A helical minibinder against bacterial ribosomal protein uL16

A tryptophan on a strand of uL16, a protein of the large ribosomal subunit, was the most distinctive residue of the target site. Its broad indole ring offered both a flat nonpolar face and a hydrogen-bond donor.

Target sequence: MLSPKKVKHRKQMKGRMTGAAHRGSTIVFGEYALKATECGKMTAQQIEAARIAINRTVKRGGQMWIRIFPDKPITKKPAETRMGKGKGSPEFWVAPIKPGRILYEITGIEESLAVKALTLAGNKLPFATTVISKRSSL

Starting binder, 71 residues: HKSVIENFLMLVKIYPENPEQAVENMFKILRRYFSPGERERILEEFLREYAEKDPERAEEIKRLIEEKKGQ

Predicted complex (target, then binder):
């Protein structure tokens, strides 16, 4: 009675992004991931800043996957429907983030370094995040 | 057009080892927010700008775009 209306009705409308589902709270590519625990938005600059923070630690032996991208235009002003959805006025693009969304995945480095890299990446973001592991909750 | 082209340039930067992912993400944006005619113009302008920056990768990206258009 309290959980019926997931996004099931809309899966047909938007087309599913296989492997990168909007509710993607599971690791698909790597062994460690950074997951959002709050709602938020990421700009391209924030995505890049967090990527750089991870890359400082992973640079030589690891691999990284970015599970989000700035796919939503942000417009300044009203009437966005006159020319087909903000074609005329988008100022910049953001990635909308929901709790549970996997943001980054990495592999190829030790667990302690992976946790450090992802924690540093989370510090670049304006919302709370947590580090998770594919092998165990630790 | 300019903000979306800049966004596409960032997408290829974010996925340096996975250009298929960058192109897939471009098409998600194009299909959601732009008409078919606009998509063609945007892609052409993006490819011209990217080819000036990195001609070798631009050819790979162009091929992937053509494959996605066929879908």
């Amino acid at each position: 009675m309290l959980s019926p209306k997931k996004v099931k009705h809309r899966k047909q409308m938007k087309g599913r992004m296989t492997g990168a589902a909007h509710r993607g709270s599971t690791i698909v590519f790597g062994e460690y991931a950074l997951k959002a625990t709050e709602c938020g938005k990421m700009t391209a600059q924030q995505i890049e800043a967090a990527r750089i923070a991870i890359n400082r630690t992973v640079k030589r032996g690891g691999q990284m996957w970015i599970r989000i991208f700035p796919d939503k235009p942000i417009t300044k002003k009203p009437a966005e429907t006159r020319m087909g959805k903000g074609k005329g006025s988008p100022e910049f693009w953001v990635a909308p983030i929901k709790p549970g969304r996997i943001l980054y995945e990495i592999t190829g480095i030790e667990e302690s370094l992976a946790v450090k890299a992802l924690t540093l990446a989370g510090n670049k973001l304006p919302f709370a995040t947590t580090v998770i592991s594919k092998r165990s909750s630790l | 057009h300019k903000s979306v082209i800049e966004n596409f340039l960032m997408l290829v930067k974010i996925y340096p080892e996975n250009p298929e992912q960058a192109v897939e993400n471009m098409f998600k944006i194009l299909r959601r927010y732009f008409s078919p005619g606009e998509r063609e113009r945007i892609l052409e302008e993006f490819l011209r700008e990217y080819a000036e920056k990195d001609p070798e990768r631009a050819e790979e990206i162009k091929r992937l775009i053509e494959e996605k258009k066929g879908q």

All structures here were computed, and every effect on binding is a prediction rather than a measurement.

In the starting model, the binder's first helix ran from Ser3, beside the target's Trp93, to Tyr15, which hydrogen-bonded to the backbone of the target's Ile66 and Ile68. Its second helix lay against the target's Phe69, Asp71, Pro73 and Trp93. Each trial mutated the incumbent, meaning the best binder so far, and was compared with it.

Trial 1, p.Asn7Asp, was predicted to destabilize the complex severely. The binder's Asn7, in the first helix, had hydrogen-bonded to the backbone of the target's Pro70 and rested against both Pro70 and Trp93. The variant could not be placed reliably on the target. A proline backbone offers only a carbonyl acceptor, so exchanging the donating amide for a carboxylate probably broke that bond.

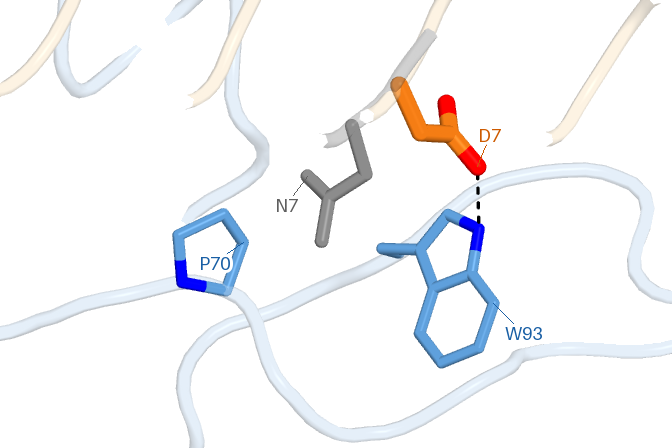
The p.Asn7Asp mutation beside target Pro70 and Trp93, with the old side chain gray, the new one orange and target residues blue, as in all the close-ups. Only one of the repeated predictions is pictured each time, with dashes for its possible hydrogen bonds; the discussion ignores those that don't recur across predictions.

With p.Phe34Tyr/p.Glu45Arg in trial 2, predicted binding was stronger. The binder's Phe34, in the loop after the second helix, had leaned on the target's Trp93, whereas tyrosine only grazed Trp93 and Pro90. Binder position 45, in the third helix, made no lasting contact with either side chain. These contacts did not explain the gain, and neither mutation could be credited alone. Both entered the incumbent.

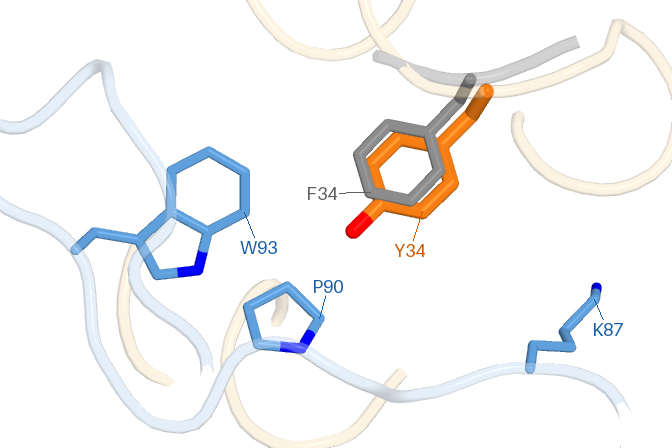
Binder p.Phe34Tyr with target Lys87, Pro90 and Trp93.

Trial 3 introduced p.Lys68Glu, and predicted binding was weaker. Binder position 68, in the fourth helix, did not engage the target as lysine or as glutamate. The charge reversal may have acted on the binder's own fold, but the interface offered no explanation.

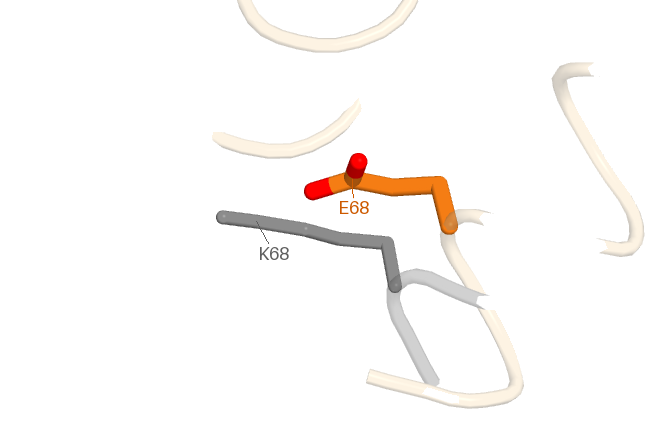
Binder p.Lys68Glu, with no target residue near enough to draw.

The pair p.Val4Phe/p.Tyr33His, in trial 4, was predicted to destabilize the complex greatly. The binder's Val4 had touched the target's Trp93 from the first helix, while Tyr33 had covered Pro73 and Trp93 from the second. No dependable binding arrangement emerged for the variant. Phenylalanine may have crowded the indole, or the smaller, more polar histidine may have covered it poorly.

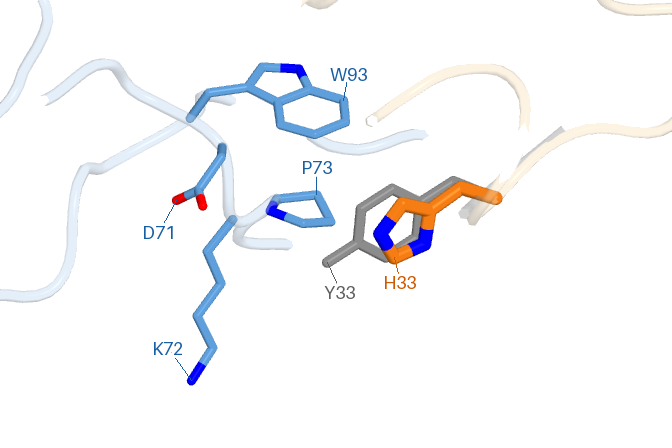
Binder p.Tyr33His, laid onto the earlier design's pose, with target Asp71, Lys72, Pro73 and Trp93.

In trial 5, p.Asn25Val/p.Lys28Asn gave weaker predicted binding. Both binder positions, in the second helix, had touched the target's Phe69. Val25 still did, but Asn28 did not, perhaps because it lacked lysine's long aliphatic stem. The binder's Lys13 gained a salt bridge to target Glu48 and its Tyr15 reached Phe69, while its Asn7 and Ile14 lost nonpolar contact with target Pro70 and Ile47, respectively. The cost could not be assigned to one mutation.

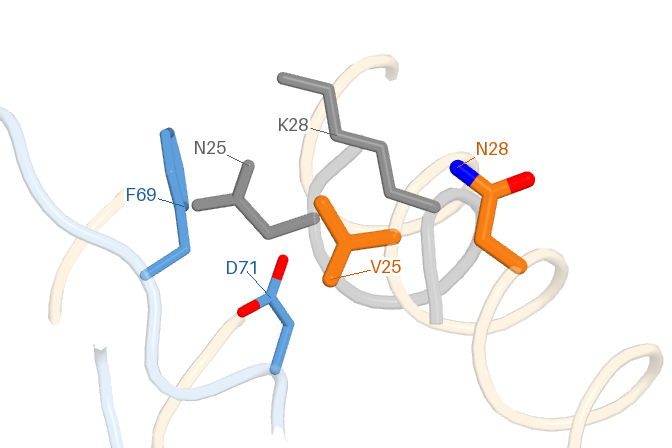
Binder p.Asn25Val/p.Lys28Asn with target Phe69 and Asp71.

Predicted binding was far weaker for p.Ser3Met/p.Asn25Met in trial 6. The binder's Ser3 had sat against the target's Glu91, hydrogen-bonding to Trp93 and the backbone of Pro90, and its Asn25 had touched Phe69. The variant's position on the target was uncertain. Methionine is longer than serine and has no hydroxyl, which made position 3 a plausible cause, though Met25 may have contributed.

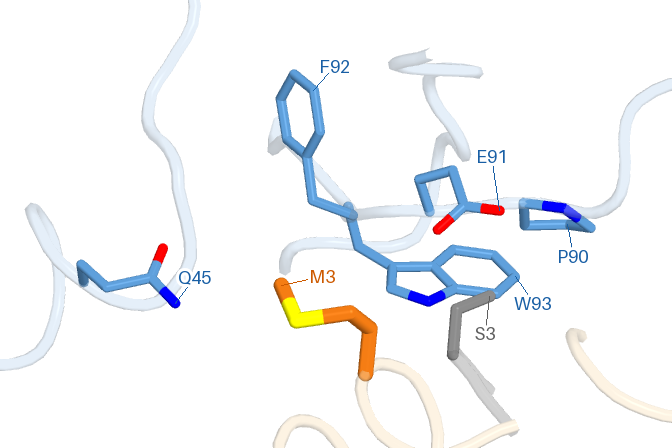
Binder p.Ser3Met with target Gln45, Pro90, Glu91, Phe92 and Trp93.

Trial 7 combined p.Ser3Phe/p.Asn7Trp and was predicted to destabilize the complex profoundly. Large rings replaced the small polar binder residues that had bonded to the target's Pro90, Trp93 and Pro70, and no trustworthy model of the complex resulted. Aromatic side chains can pair well with tryptophan, but here they probably lacked room and sacrificed the hydrogen bonds.

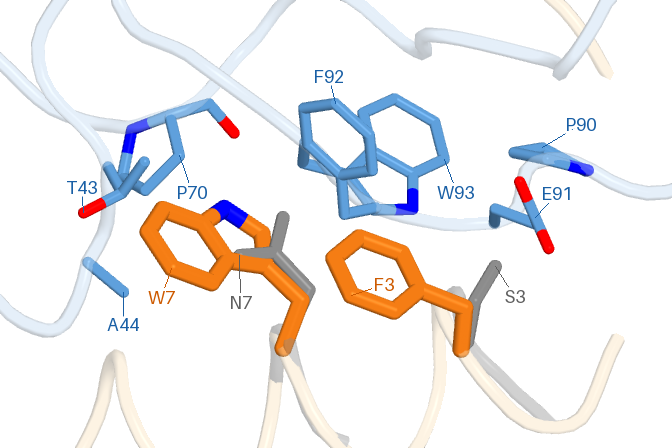
Binder p.Ser3Phe/p.Asn7Trp, laid onto the earlier design's pose, with target residues including Ala44, Pro70, Pro90 and Trp93.

For p.Tyr33Gln, in trial 8, predicted binding was weaker. Glutamine still reached the target's Pro73 and Trp93, and the binder's Arg32 gained a salt bridge to target Asp71, but binder Asn7 no longer nestled against Pro70. A flexible amide was probably a poorer partner than tyrosine's broad ring for the rings of proline and tryptophan.

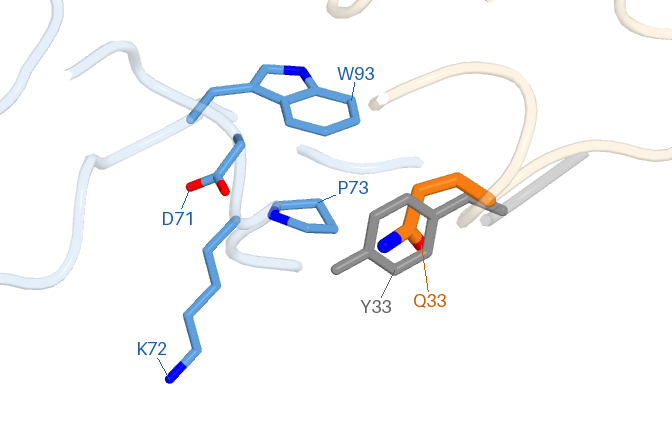
Binder p.Tyr33Gln with target Asp71, Lys72, Pro73 and Trp93.

In trial 9, p.Lys2Glu was predicted to stabilize the complex. Binder position 2, just before the first helix, had no persistent target contact in either form, although the binder's Leu11 now also touched target Pro70. Negative charge generally suits the amino end of a helix and might also suit this basic target, so the benefit was probably indirect. Glu2 was carried forward.

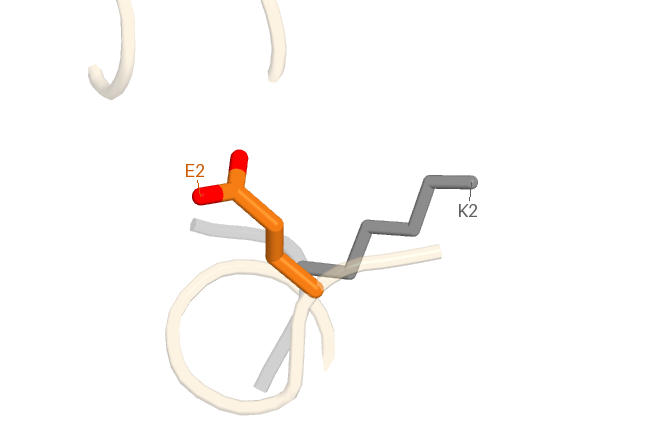
Binder p.Lys2Glu, with no target residue within drawing range.

Trial 10 tested p.Val4Thr, and predicted binding was much weaker. Threonine kept valine's contact with the target's Trp93, but the binder's Tyr34, which in the incumbent rested on that ring, lost its hold. Since threonine and valine have nearly the same shape, the result suggested that a hydroxyl was unwelcome in this nonpolar cluster.

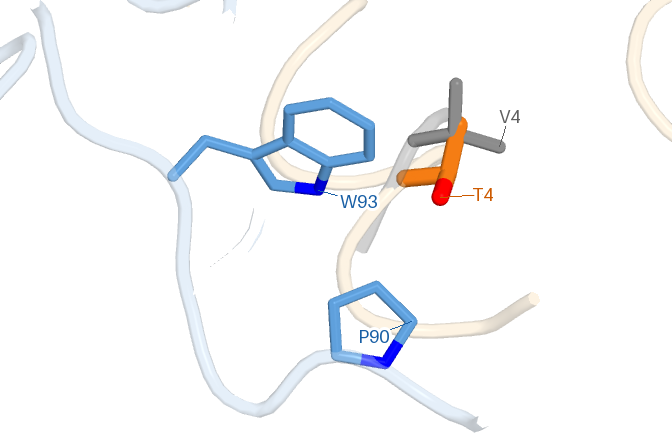
Binder p.Val4Thr with target Pro90 and Trp93.

The mutations p.Glu6Lys/p.Tyr34Phe, in trial 11, were predicted to destabilize the complex sharply. Binder position 6, in the first helix, stayed clear of the target, and Phe34 met target Trp93 as tyrosine had. Elsewhere, the binder's Leu11 left target Pro70 and its Pro16 left target Arg51. The result was consistent with trial 2 in favoring Tyr34, but the added positive charge could equally have been responsible.

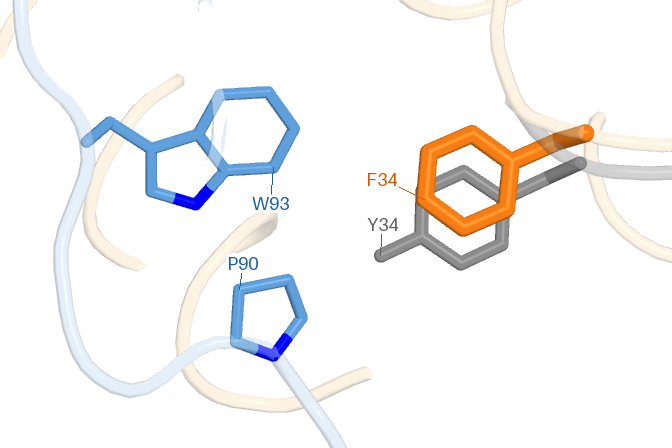
Binder p.Tyr34Phe with target Pro90 and Trp93.

With p.Asn7Gln in trial 12, predicted binding was far weaker. The variant could not be positioned with confidence, even though glutamine retained the amide with which binder Asn7 had bonded to the backbone of target Pro70. An extra methylene presumably put the donor out of register. Together with the aspartate result, this suggested that both length and hydrogen-bond donation mattered.

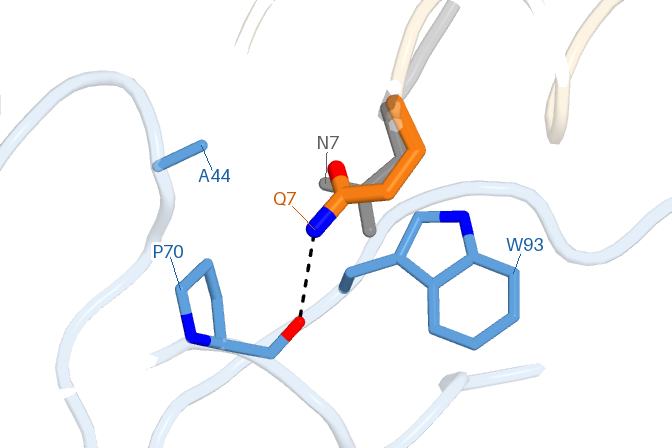
Binder p.Asn7Gln with target Ala44, Pro70 and Trp93.

Trial 13, p.Val4Tyr/p.Lys13Glu, was predicted to destabilize the complex heavily. Tyr4 merely brushed the target's Trp93. The binder's Lys13, late in the first helix, had lain against target Glu48, whereas Glu13 made only glancing contact with target Arg51. The binder's Leu11, Ile14 and Pro16 also parted from target Pro70, Ile47 and Arg51, respectively. An oversized ring at position 4, repulsion from Glu48, or both could have shifted the helix.

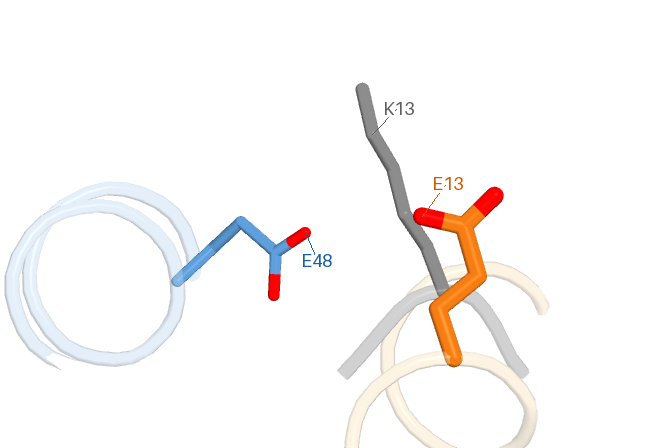
Binder p.Lys13Glu with target Glu48.

In trial 14, p.Leu11Trp made predicted binding much weaker. In the middle of the first helix, tryptophan kept leucine's contacts with the target's Phe69 and Pro70 and extended to Asp71. However, the binder's Pro16 came away from target Arg51 and its Tyr34 from target Trp93. The bulkier side chain seemed to gain local contact at the expense of the fit at both ends of the interface.

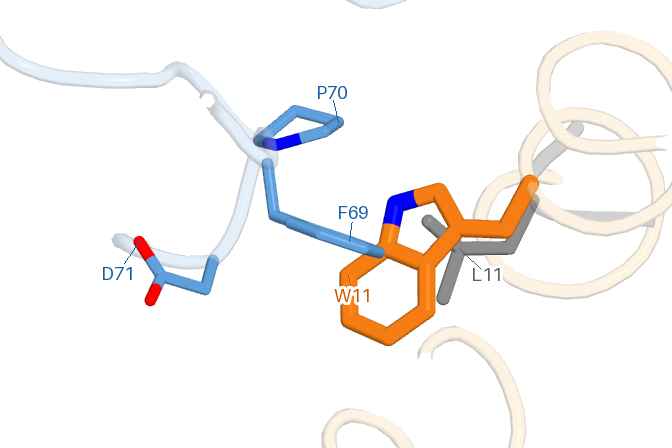
Binder p.Leu11Trp with target Phe69, Pro70 and Asp71.

A large destabilization was predicted for p.Tyr34Ala in trial 15. Alanine did not reach the target's Trp93. The binder's Ser3 exchanged its hydrogen bond to the backbone of target Pro90 for a backbone bond with Trp93. New contacts from binder Tyr15 to target Ile66 and from binder Arg32 to target Asp71 did not compensate. The ring at position 34 probably helped enclose the indole.

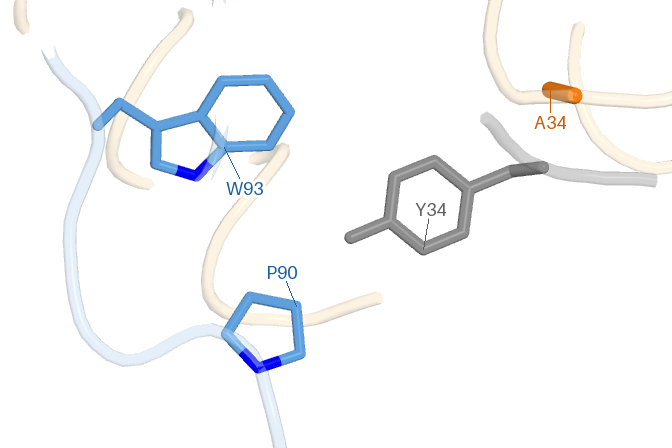
Binder p.Tyr34Ala with target Pro90 and Trp93.

Trial 16 introduced p.Pro16Gln, and predicted binding was much stronger. The binder's Pro16, in the loop after the first helix, had pressed against target Arg51, which glutamine only skimmed. The neighboring Tyr15 gained contact with the side chains of target Ile66 and Phe69, while binder Leu11 lost Pro70. Removing proline's backbone constraint may have let Tyr15 settle into that nonpolar patch. Gln16 joined the incumbent.

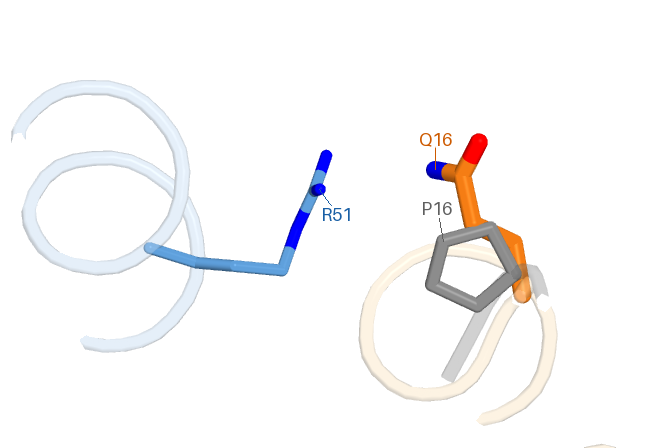
Binder p.Pro16Gln with target Arg51.

For p.Val4Ile/p.Lys68Glu, in trial 17, predicted binding was essentially unchanged. Isoleucine, branched and nonpolar like valine, maintained the contact with target Trp93, and binder position 68 again stayed away from the target. Because Glu68 alone had been unfavorable in an earlier incumbent, opposing effects may have cancelled. Neither mutation was kept.

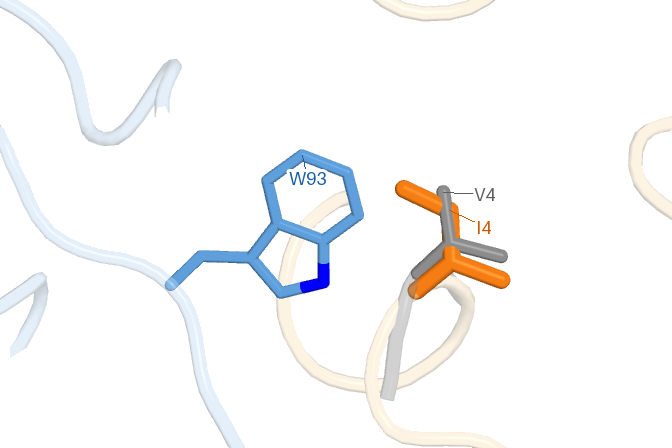
Binder p.Val4Ile with target Trp93.

Trial 18, p.Ser3Thr/p.Arg32Leu, was predicted to destabilize the complex substantially. Thr3 retained the hydrogen bond to target Trp93 and the contact with Glu91, but rested against Pro90 instead of bonding to its backbone. The binder's Tyr34 also lost Trp93. Binder position 32, in the second helix, had no stable target contact before or after. Threonine's extra methyl may have disturbed a tight corner, although an effect of losing the arginine could not be excluded.

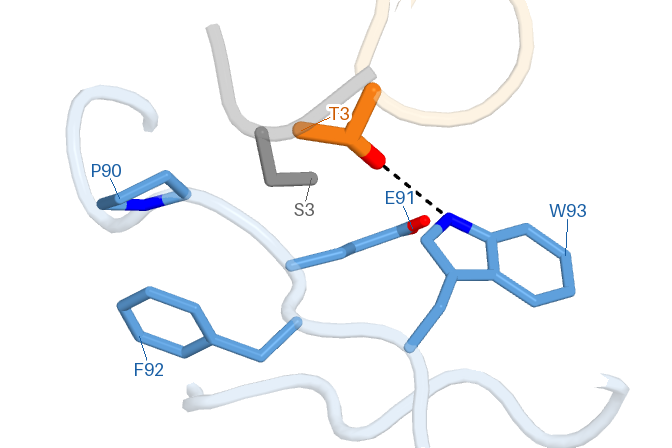
Binder p.Ser3Thr with target Pro90, Glu91, Phe92 and Trp93.

With p.Gln16Asp/p.Ile29Val in trial 19, predicted binding was far weaker. Asp16 lost glutamine's light touch on target Arg51 and formed no salt bridge despite its charge. The binder's Ile29, in the second helix, had spanned target Phe69, Asp71 and Trp93, but the shorter valine missed Phe69. Binder Ile14 also lost target Ala44. Either the reduced reach or the altered loop could have accounted for the decline.

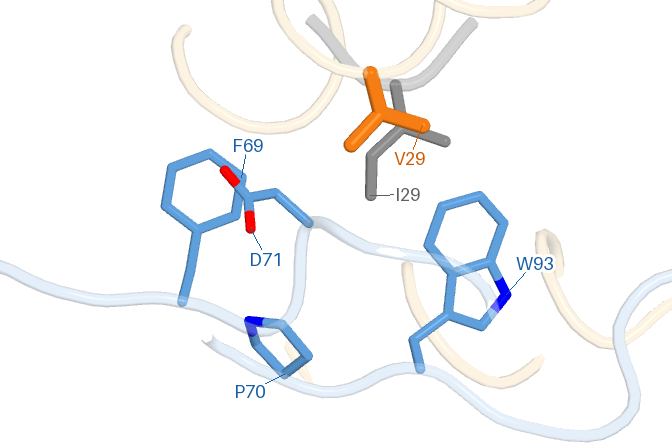
Binder p.Ile29Val with target Phe69, Pro70, Asp71 and Trp93.

The best design overall came from trial 16 and carried p.Lys2Glu/p.Pro16Gln/p.Phe34Tyr/p.Glu45Arg. Its interface was modelled with confidence, and its predicted binding was much stronger than that of the starting binder.

Final binder: HESVIENFLMLVKIYQENPEQAVENMFKILRRYYSPGERERILERFLREYAEKDPERAEEIKRLIEEKKGQ

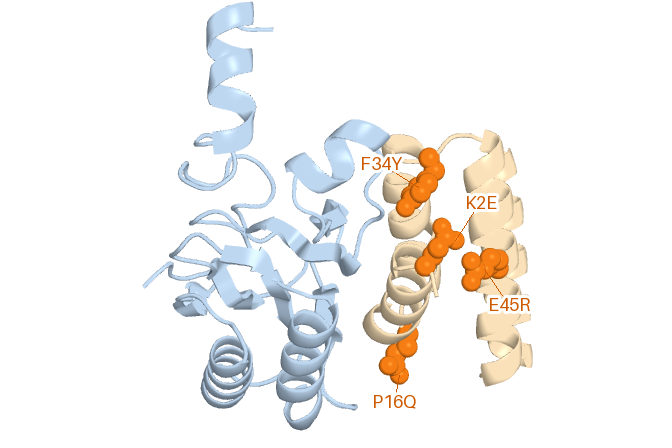
The whole final complex, with the target pale blue, the binder pale orange and side chains that differ from the start as orange spheres.

The predictions favored a binder that closely surrounded the target's Trp93. That meant a small branched hydrophobe at binder position 4, isoleucine at 29, and aromatic rings at 33 and 34, with tyrosine the best supported at both. They also favored short polar residues bonding to the target backbone: Asn7 to Pro70 and Ser3 to Pro90, although position 3 was never mutated alone.

Along the rest of the site, the favored binder kept Leu11, Tyr15, Asn25 and Lys28 around target Phe69, with Tyr15 also bonding to the backbone of Ile66 and Ile68. Its Met10 and Ile14, neither of them varied, covered the target helix around Ala44, and its Lys13 faced target Glu48. At the margins, the predictions preferred glutamine to proline at binder position 16 and glutamate to lysine at 2.

They argued against any tested replacement for Asn7, a polar residue at 4, tryptophan at 11, and removal of the rings at 33 or 34. With less certainty, because the mutations were paired, they also discouraged added bulk at 3, rings at 4, an acid at 13 and shorter side chains at 28 or 29.